Biochemist: The binder covers a mostly helical surface, with some loop, on a group 1 truncated hemoglobin from Xanthomonas. The target sequence is: MNRWLRGCLMCMLCLLGACATTRTQPTLYDELGGQAGIEALVETMLSRIADDQRIVDKFARVNIVMLNARLVQKFCHVADGPCPDTAKSMQQAHQHLAIREGDFNALVEDLNWAMDQQKIPRRTQNRLLARLAAMHGEIVNH

Our starting template, a helical minibinder, is: MSDIERARRFAERLLEQAESLPPGGDRQRALAEILLRYYKQLAEQSPPEERAPFERAKERVERLFNQ

Predicted complex (target, then binder):
């Protein structure tokens, strides 16, 4: 008949188990610094593109007001972020520019430079590049 | 921050870079051509009462061509 005393001890021990049992792994969006981090990354990347003679002319005819927002939304979507216009981001993900293989490599180099300037850890940089490379590989194989 | 304000900040950084380049060089000229298009777009997509800064920035760009 000692069951009643053991029941009281078990209740007391349950109060110690309030650890974060539902920790989600941080998304790539979180690792990039969320919305503010992605905005800073895009601004830095575009500044580097301005100095890149290999590709700067590819941006001469784009709508600059839309370019920043499109890049921010694209990186947000690729990074599993809570993108404000998810339906537009998904629609934009099916549209692609006629980007040649050489142009893509220059864009990746400028992005790598921007990620270094933002002090983004190498592990996080590699996660973003892998996702972007998978998307590019599908486009180029057509 | 609004899409126009982000685009304005990008264009301003680009203009500062272009102004820092050797006068009359090919790279400065290439950036100036891009910047004329950008400030035209910024002005066109802004209310009329907000266009003056972009017209002034466009004048800065035009001076790069006349060096």
């Amino acid at each position: 008949m000692n069951r009643w005393l053991r029941g009281c001890l078990m209740c007391m021990l349950c109060l110690l188990g309030a650890c974060a049992t539902t920790r989600t792994q941080p998304t790539l969006y979180d690792e990039l610094g969320g919305q503010a981090g992605i905005e800073a990354l895009v601004e830095t990347m575009l500044s580097r593109i301005a100095d890149d003679q290999r590709i700067v002319d590819k941006f001469a005819r784009v709508n600059i007001v839309m370019l920043n927002a499109r890049l921010v939304q694209k990186f947000c979507h690729v990074a599993d972020g809570p993108c404000p216009d998810t339906a537009k981001s998904m629609q934009q993900a099916h549209q692609h520019l006629a980007i040649r293989e050489g142009d893509f490599n220059a864009l990746v180099e400028d992005l790598n430079w921007a990620m270094d300037q933002q002090k983004i850890p190498r592990r996080t940089q590699n996660r973003l590049l892998a996702r972007l490379a998978a998307m590019h590989g599908e486009i180029v194989n057509h | 921050m609004s899409d126009i304000e982000r685009a304005r900040r990008f264009a301003e950084r680009l203009l500062e870079q272009a102004e820092s380049l050797p006068p009359g060089g090919d790279r400065q000229r290439a950036l100036a051509e891009i910047l004329l298009r950008y400030y035209k777009q910024l002005a066109e997509q802004s209310p009329p009462e907000e266009r003056a800064p972009f017209e002034r920035a466009k004048e800065r760009v035009e001076r790069l061509f006349n060096q």

Structural biologist: That surface mixes acidic side chains, such as Glu39, Glu43 and Asp51, with hydrophobic ones, such as Leu46, Val56, Ile64 and Val65. Every structure and outcome here is computed, not measured at the bench.

Biochemist: The first candidate changes binder Ile4 to Val, Arg13 to Lys and Ile34 to Val. What happens?

Structural biologist: Predicted affinity decreases. In the template's first helix, Ile4 grazes target Val65, while Arg13 pairs with target Glu43 and hydrogen-bonds to Ser47. Ile34, in the second helix, rests on target Val56 and Ala60. All three get shorter, but without a reliable pose the new contacts are unknown.

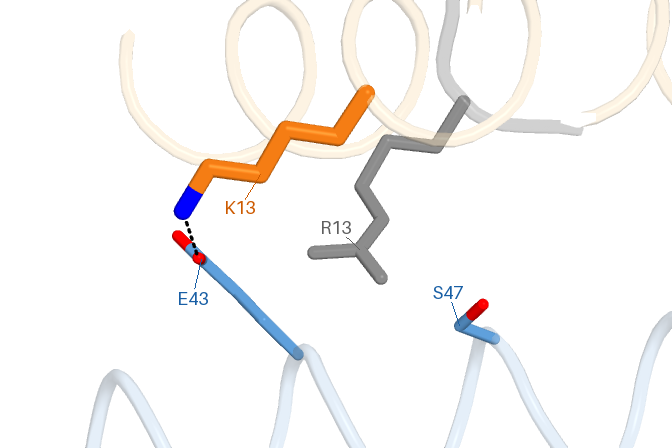
Arg13 to Lys near target Glu43 and Ser47, with the old side chain gray, the new one orange and target residues blue. Throughout, dashed lines are the polar contacts of just the one model drawn; the text goes by what most predictions agree on, which may be fewer bonds.

Biochemist: What about Ala7 to Ser, Arg37 to His and Tyr38 to Met?

Structural biologist: A predicted loss, with uncertain docking. Ala7 sits against target Ile64 and Val65, where a polar serine may fit poorly, and Arg37 only brushes Ala60. Methionine lacks the hydroxyl for Tyr38's hydrogen bond to the target's Phe59 backbone.

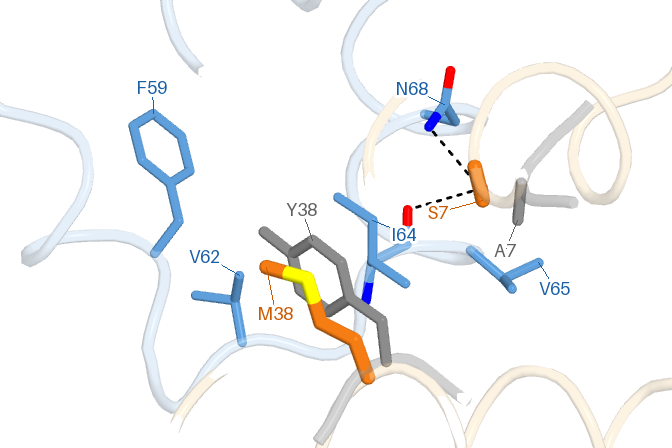
Ala7 to Ser and Tyr38 to Met, with target Phe59, Ile64 and Val65.

Biochemist: And Asp3 to Glu, Gln41 to Asn and Pro53 to Gly?

Structural biologist: The modelled interaction gets weaker, and its geometry is unclear. Binder Asp3 hardly meets the target, and Pro53, in the third helix, has no lasting contact. Gln41 hydrogen-bonds to the target backbone at Val62 and Ile64, which a shorter asparagine might not reach.

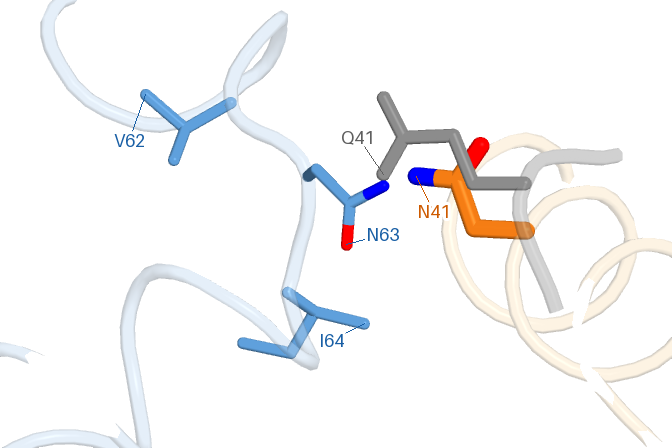
Gln41 to Asn beside target Val62, Asn63 and Ile64.

Biochemist: How do Ile4 to Val, Arg6 to Thr and Phe10 to Trp fare?

Structural biologist: They bring a predicted loss. Threonine cannot reproduce Arg6's salt bridge with target Glu39, and tryptophan may crowd Phe10's place against target Leu46 and Ile64. No dependable arrangement emerges to check either idea.

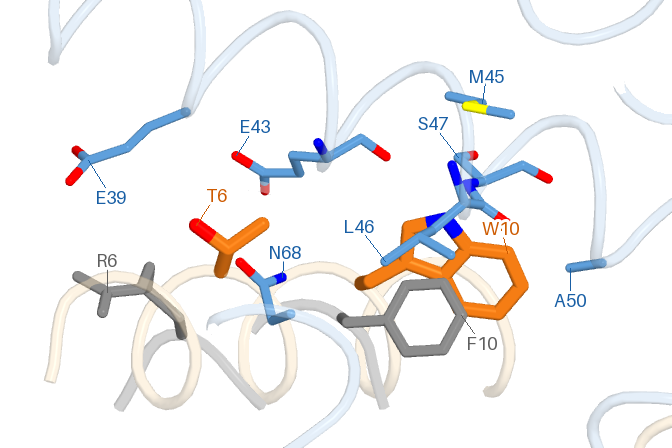
Phe10 to Trp and Arg6 to Thr, overlaid on the template's pose, near target Glu39, Leu46 and Asn68.

Biochemist: Suppose Arg27 goes to Lys and Gln41 to His.

Structural biologist: Predicted affinity falls. Arg27, early in the second helix, forms a salt bridge with target Asp51. Lysine keeps that charge, while histidine replaces Gln41's flexible, backbone-binding amide with a ring. The candidate cannot be placed reliably, so the cause stays open.

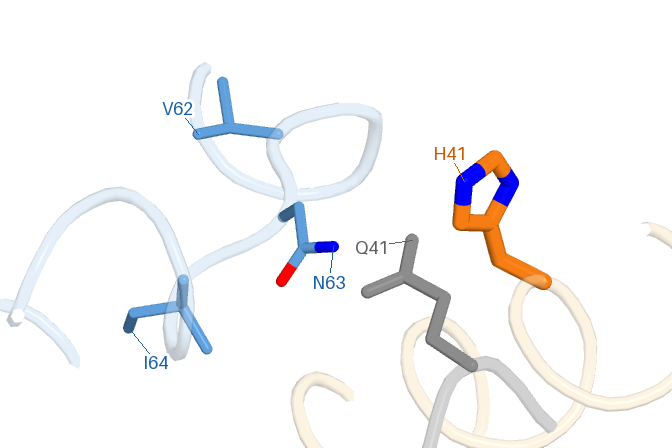
Gln41 to His alongside target Val62, Asn63 and Ile64.

Biochemist: Next come Phe10 to His, Leu14 to His and Leu31 to Met.

Structural biologist: Here the modelled interaction weakens, leaving no convincing pose. Phe10 covers target Leu46 and Ile64, and both leucines lean on target Ala50. Two polar histidines may be costly to bury there.

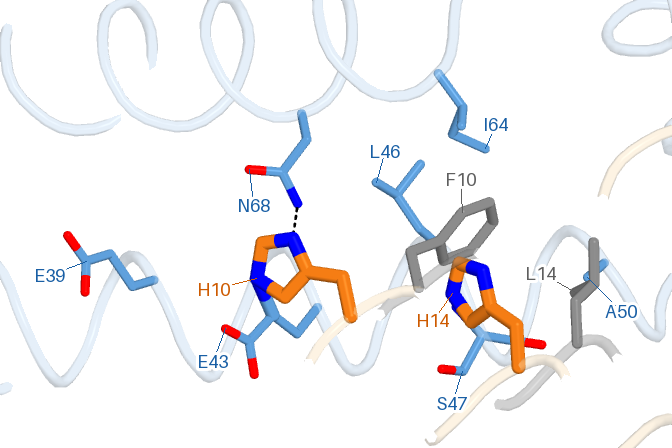
Phe10 to His and Leu14 to His, facing target Leu46, Ala50 and Ile64.

Biochemist: What do Arg9 to Gln and Tyr38 to His do?

Structural biologist: They decrease predicted affinity. Glutamine removes the charge behind Arg9's salt bridge to target Glu43. Histidine is shorter than tyrosine and may miss the target's Phe59 backbone, though the binder's position is too uncertain to tell.

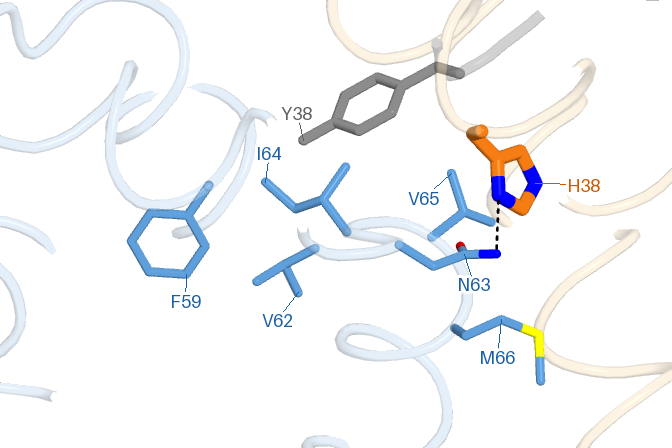
Tyr38 to His near target Phe59 and Ile64.

Biochemist: And Asp3 to Glu with Gln41 to Val?

Structural biologist: That is a predicted loss, without a trustworthy complex. Asp3 merely skims target Val65 and Ala69, so I suspect the valine, whose side chain cannot make Gln41's hydrogen bonds.

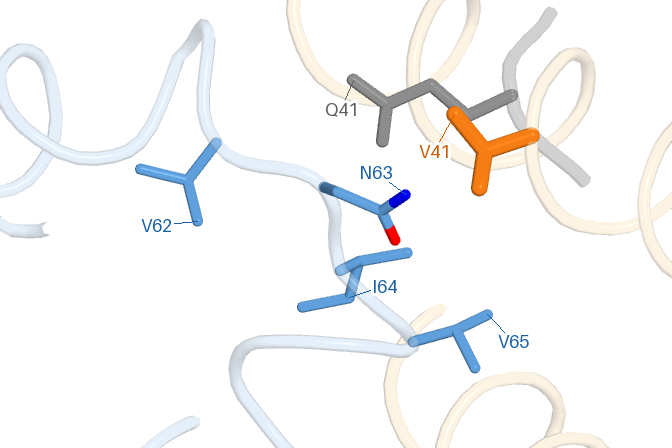
Gln41 to Val next to target Val62, Asn63 and Ile64.

Biochemist: What if Arg13 goes to Leu and Gln41 to Asn?

Structural biologist: The modelled interaction is weaker, and the docking unresolved. Leucine offers target Glu43 and Ser47 no polar partner, and asparagine pulls back the amide at binder position 41. Every Gln41 replacement so far accompanies a loss, but none comes alone.

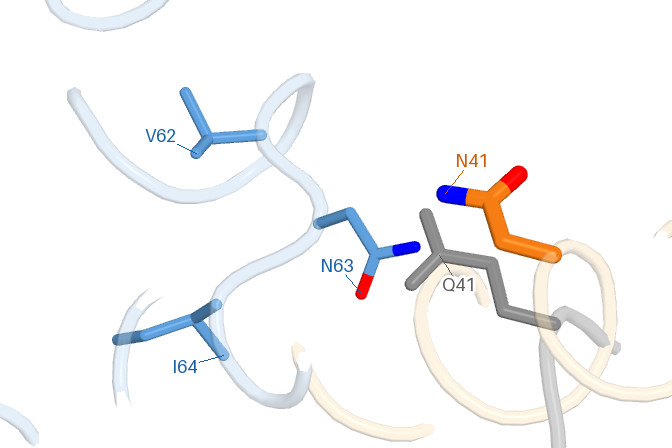
Gln41 to Asn by the target stretch from Val62 to Ile64.

Biochemist: Now take Ile34 to Val, Arg37 to Tyr and Arg56 to Glu.

Structural biologist: This gives a large predicted gain and becomes the template. Where Arg37 only brushed target Ala60, tyrosine lies against Ala60, Arg61 and Val62 and hydrogen-bonds to the Arg61 backbone. A neutral ring plausibly suits that positively charged loop better than arginine. Position 34 moves from target Val56 and Ala60 to Ile64, while binder position 56 still makes no steady contact.

The binder also shifts: Ile4 gains target Met66, and Asp3 bonds to Gln73 but nears the like-charged Glu39. Ala7 and Phe10 leave target Ile64, and Leu14 loses its packing on Ala50. Tyrosine is an attractive explanation, but the three mutations are not separated.

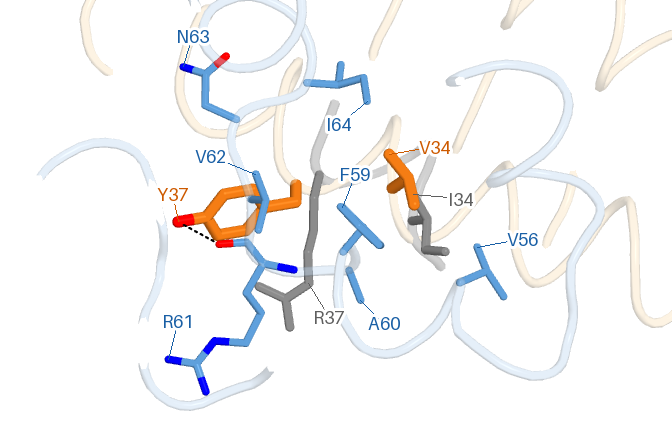
Arg37 to Tyr and Ile34 to Val, with target Ala60, Arg61, Val62 and Ile64.

Biochemist: On that template, what about Arg13 to Lys and Ala30 to Gln?

Structural biologist: Predicted affinity drops sharply, and no pose is credible. Lysine may not match Arg13's reach to target Glu43, and glutamine puts a longer, polar group where Ala30 meets target Val56.

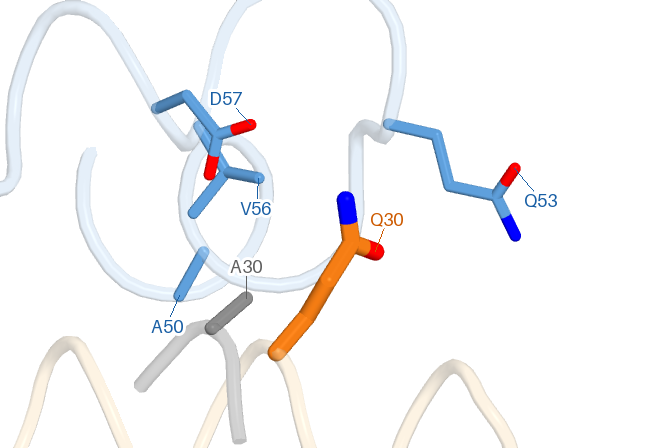
Ala30 to Gln near target Gln53, Val56 and Asp57.

Biochemist: And Arg13 to Lys and Ala30 to Gln together with Tyr37 to Arg?

Structural biologist: Also a large predicted loss against the template, this time with a shifted pose. Lys13 trades target Glu43 for Asp51 and Ala50, and Gln30 leaves Val56, scarcely reaching Asp57. Arg37 bonds to the target's Ala60 backbone but gives up tyrosine's packing and sits near Arg61, suggesting repulsion. Since the other two mutations already fare poorly together, Arg37 cannot take all the blame.

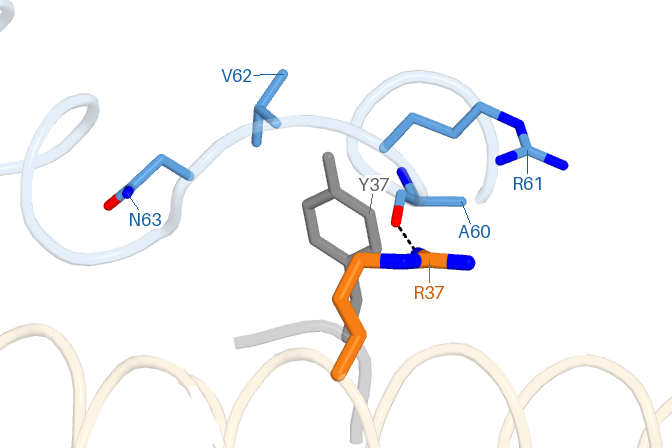
Tyr37 to Arg beside target Ala60, Arg61 and Val62.

Biochemist: What follows from Asp26 to Gly and Arg27 to Asn?

Structural biologist: The modelled interaction gets stronger, so this candidate is the new template. Position 26 only grazes target Gln53, before and after. Asn27 gives up the salt bridge to target Asp51 and instead nestles against Gln53 with a hydrogen bond. Binder Gln17 gains a bond to the target's Ser47 backbone and Val34 gains Phe59, while Asp3 loses Ala69 and Gln73. Smaller residues may let this end settle better, though either mutation could be responsible.

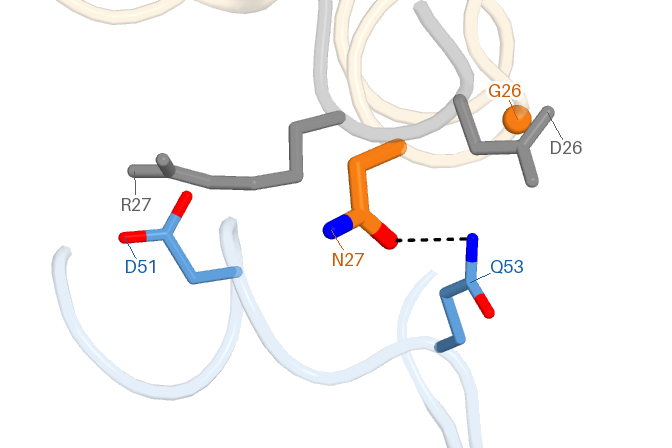
Arg27 to Asn and Asp26 to Gly, with target Asp51 and Gln53.

Biochemist: How about Arg13 to Tyr and Gln17 to Arg?

Structural biologist: A steep decrease in predicted affinity, with the placement in doubt. Tyrosine cannot form Arg13's salt bridge to target Glu43. Arginine might seem suited to target Asp51, but it may be too long to preserve Gln17's bonds to that residue and the Ser47 backbone.

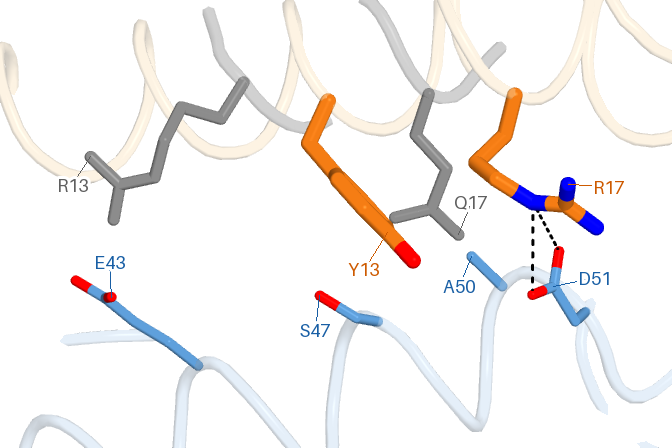
Gln17 to Arg and Arg13 to Tyr, facing target Glu43, Ser47 and Asp51.

Biochemist: Consider Asp3 to Arg, Arg13 to Gln and Tyr38 to Gly.

Structural biologist: The modelled interaction becomes much weaker, with no firm pose. Arg3 could relieve the charge conflict with target Glu39, but glutamine forfeits the Glu43 salt bridge. Glycine removes the ring now covering target Asn63, Ile64 and Val65, and may loosen the binder's helix.

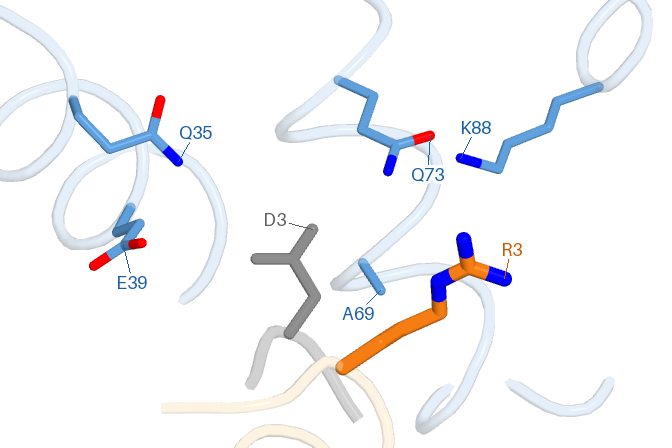
Asp3 to Arg near target Glu39, Ala69 and Gln73.

Biochemist: What about Ile4 to Trp, Ala7 to Tyr and Ala30 to Tyr?

Structural biologist: The predicted loss is large. Trp4 loses isoleucine's hold on target Val65 and Met66. Tyr7 keeps target Val65 and Asn68 and adds Ala69, while Tyr30 keeps Val56 and adds Asp57. Binder Phe10 and Leu14 gain target Ile64, but Arg6 loses its bond to Asn68 and Arg8 leaves Val65. The rings may disturb the first helix's seating, though the contacts don't fully explain the drop.

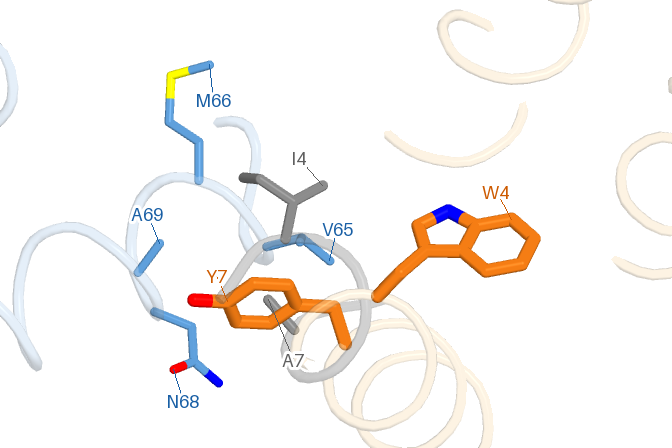
Ala7 to Tyr and Ile4 to Trp, with target Val65, Met66, Asn68 and Ala69.

Biochemist: And Ala7 to Thr with Val34 to His?

Structural biologist: Predicted affinity decreases greatly. Thr7 keeps target Val65 but loses Asn68. His34 retains target Ile64 and leaves Phe59, making hydrogen bonds at Asn63 and Ile64. Binder Tyr37 picks up target Met66, but Ile4 loses Val65 and Met66, and Arg8 loses Val65. The new polar contacts apparently don't repay the lost packing.

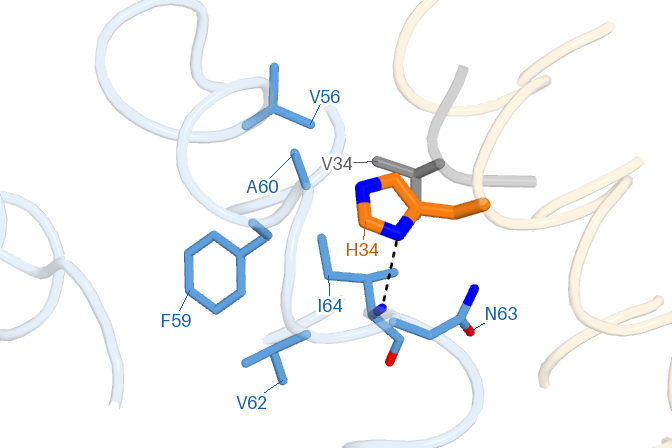
Val34 to His among target Phe59, Asn63 and Ile64.

Biochemist: What happens with Leu14 to Met and Asn27 to Met?

Structural biologist: The modelled interaction weakens markedly, and the binder finds no clear position. Leu14 only lightly touches target Ser47, Ala50 and Ile64, though it may support the binder's fold. Methionine at 27 cannot replace asparagine's hydrogen bond to target Gln53.

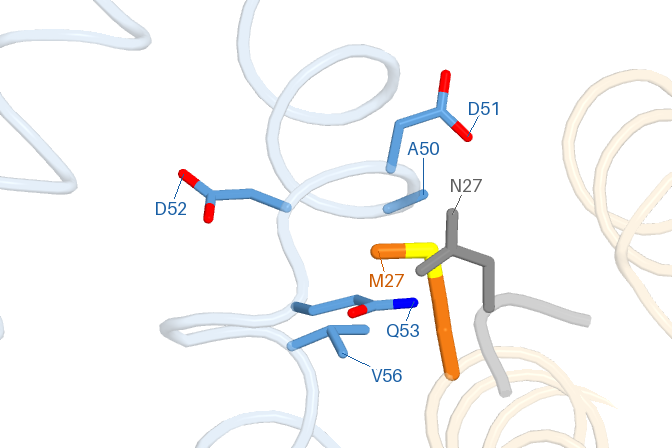
Asn27 to Met near target Asp51, Gln53 and Val56.

Biochemist: Which design comes out best overall?

Structural biologist: The template carrying Asp26 to Gly, Arg27 to Asn, Ile34 to Val, Arg37 to Tyr and Arg56 to Glu. It is a large predicted gain over the start, with a confidently modelled interface. Its sequence is: MSDIERARRFAERLLEQAESLPPGGGNQRALAEVLLYYYKQLAEQSPPEERAPFEEAKERVERLFNQ

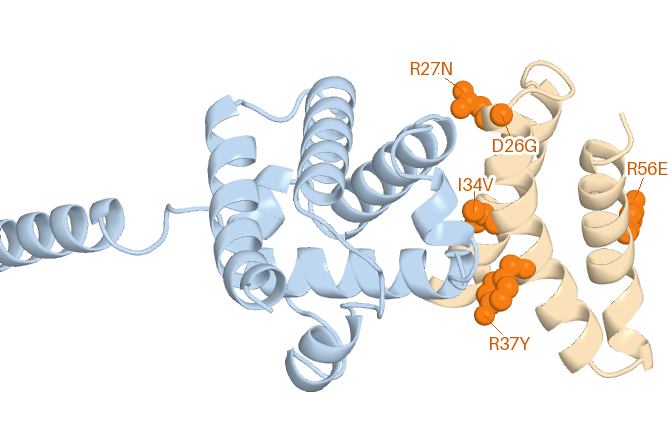
The final complex, with the target pale blue, the binder pale orange and side chains that differ from the start as orange spheres.

Biochemist: So what does this target want from a binder?

Structural biologist: The predictions favor arginines at binder positions 6 and 13 facing target Glu39 and Glu43, with Phe10 against Leu46. They favor neutral amides too: Gln17 for target Ser47 and Asp51, and Asn27 for Gln53. Compact nonpolar side chains suit the hydrophobic surface, with Ile4 and Ala7 on target Val65, Ala30 on Val56, Leu31 on Ala50, and Val34 on Phe59 and Ile64. Tyrosines at binder positions 37 and 38 cover the target from Arg61 to Val65.

They disfavor replacing Arg13 or Tyr38, putting bulky or polar groups at binder positions 7 and 30, and placing a positive charge beside target Arg61. Because the mutations always come in groups, these are inferred preferences, and no position is tested alone against its template.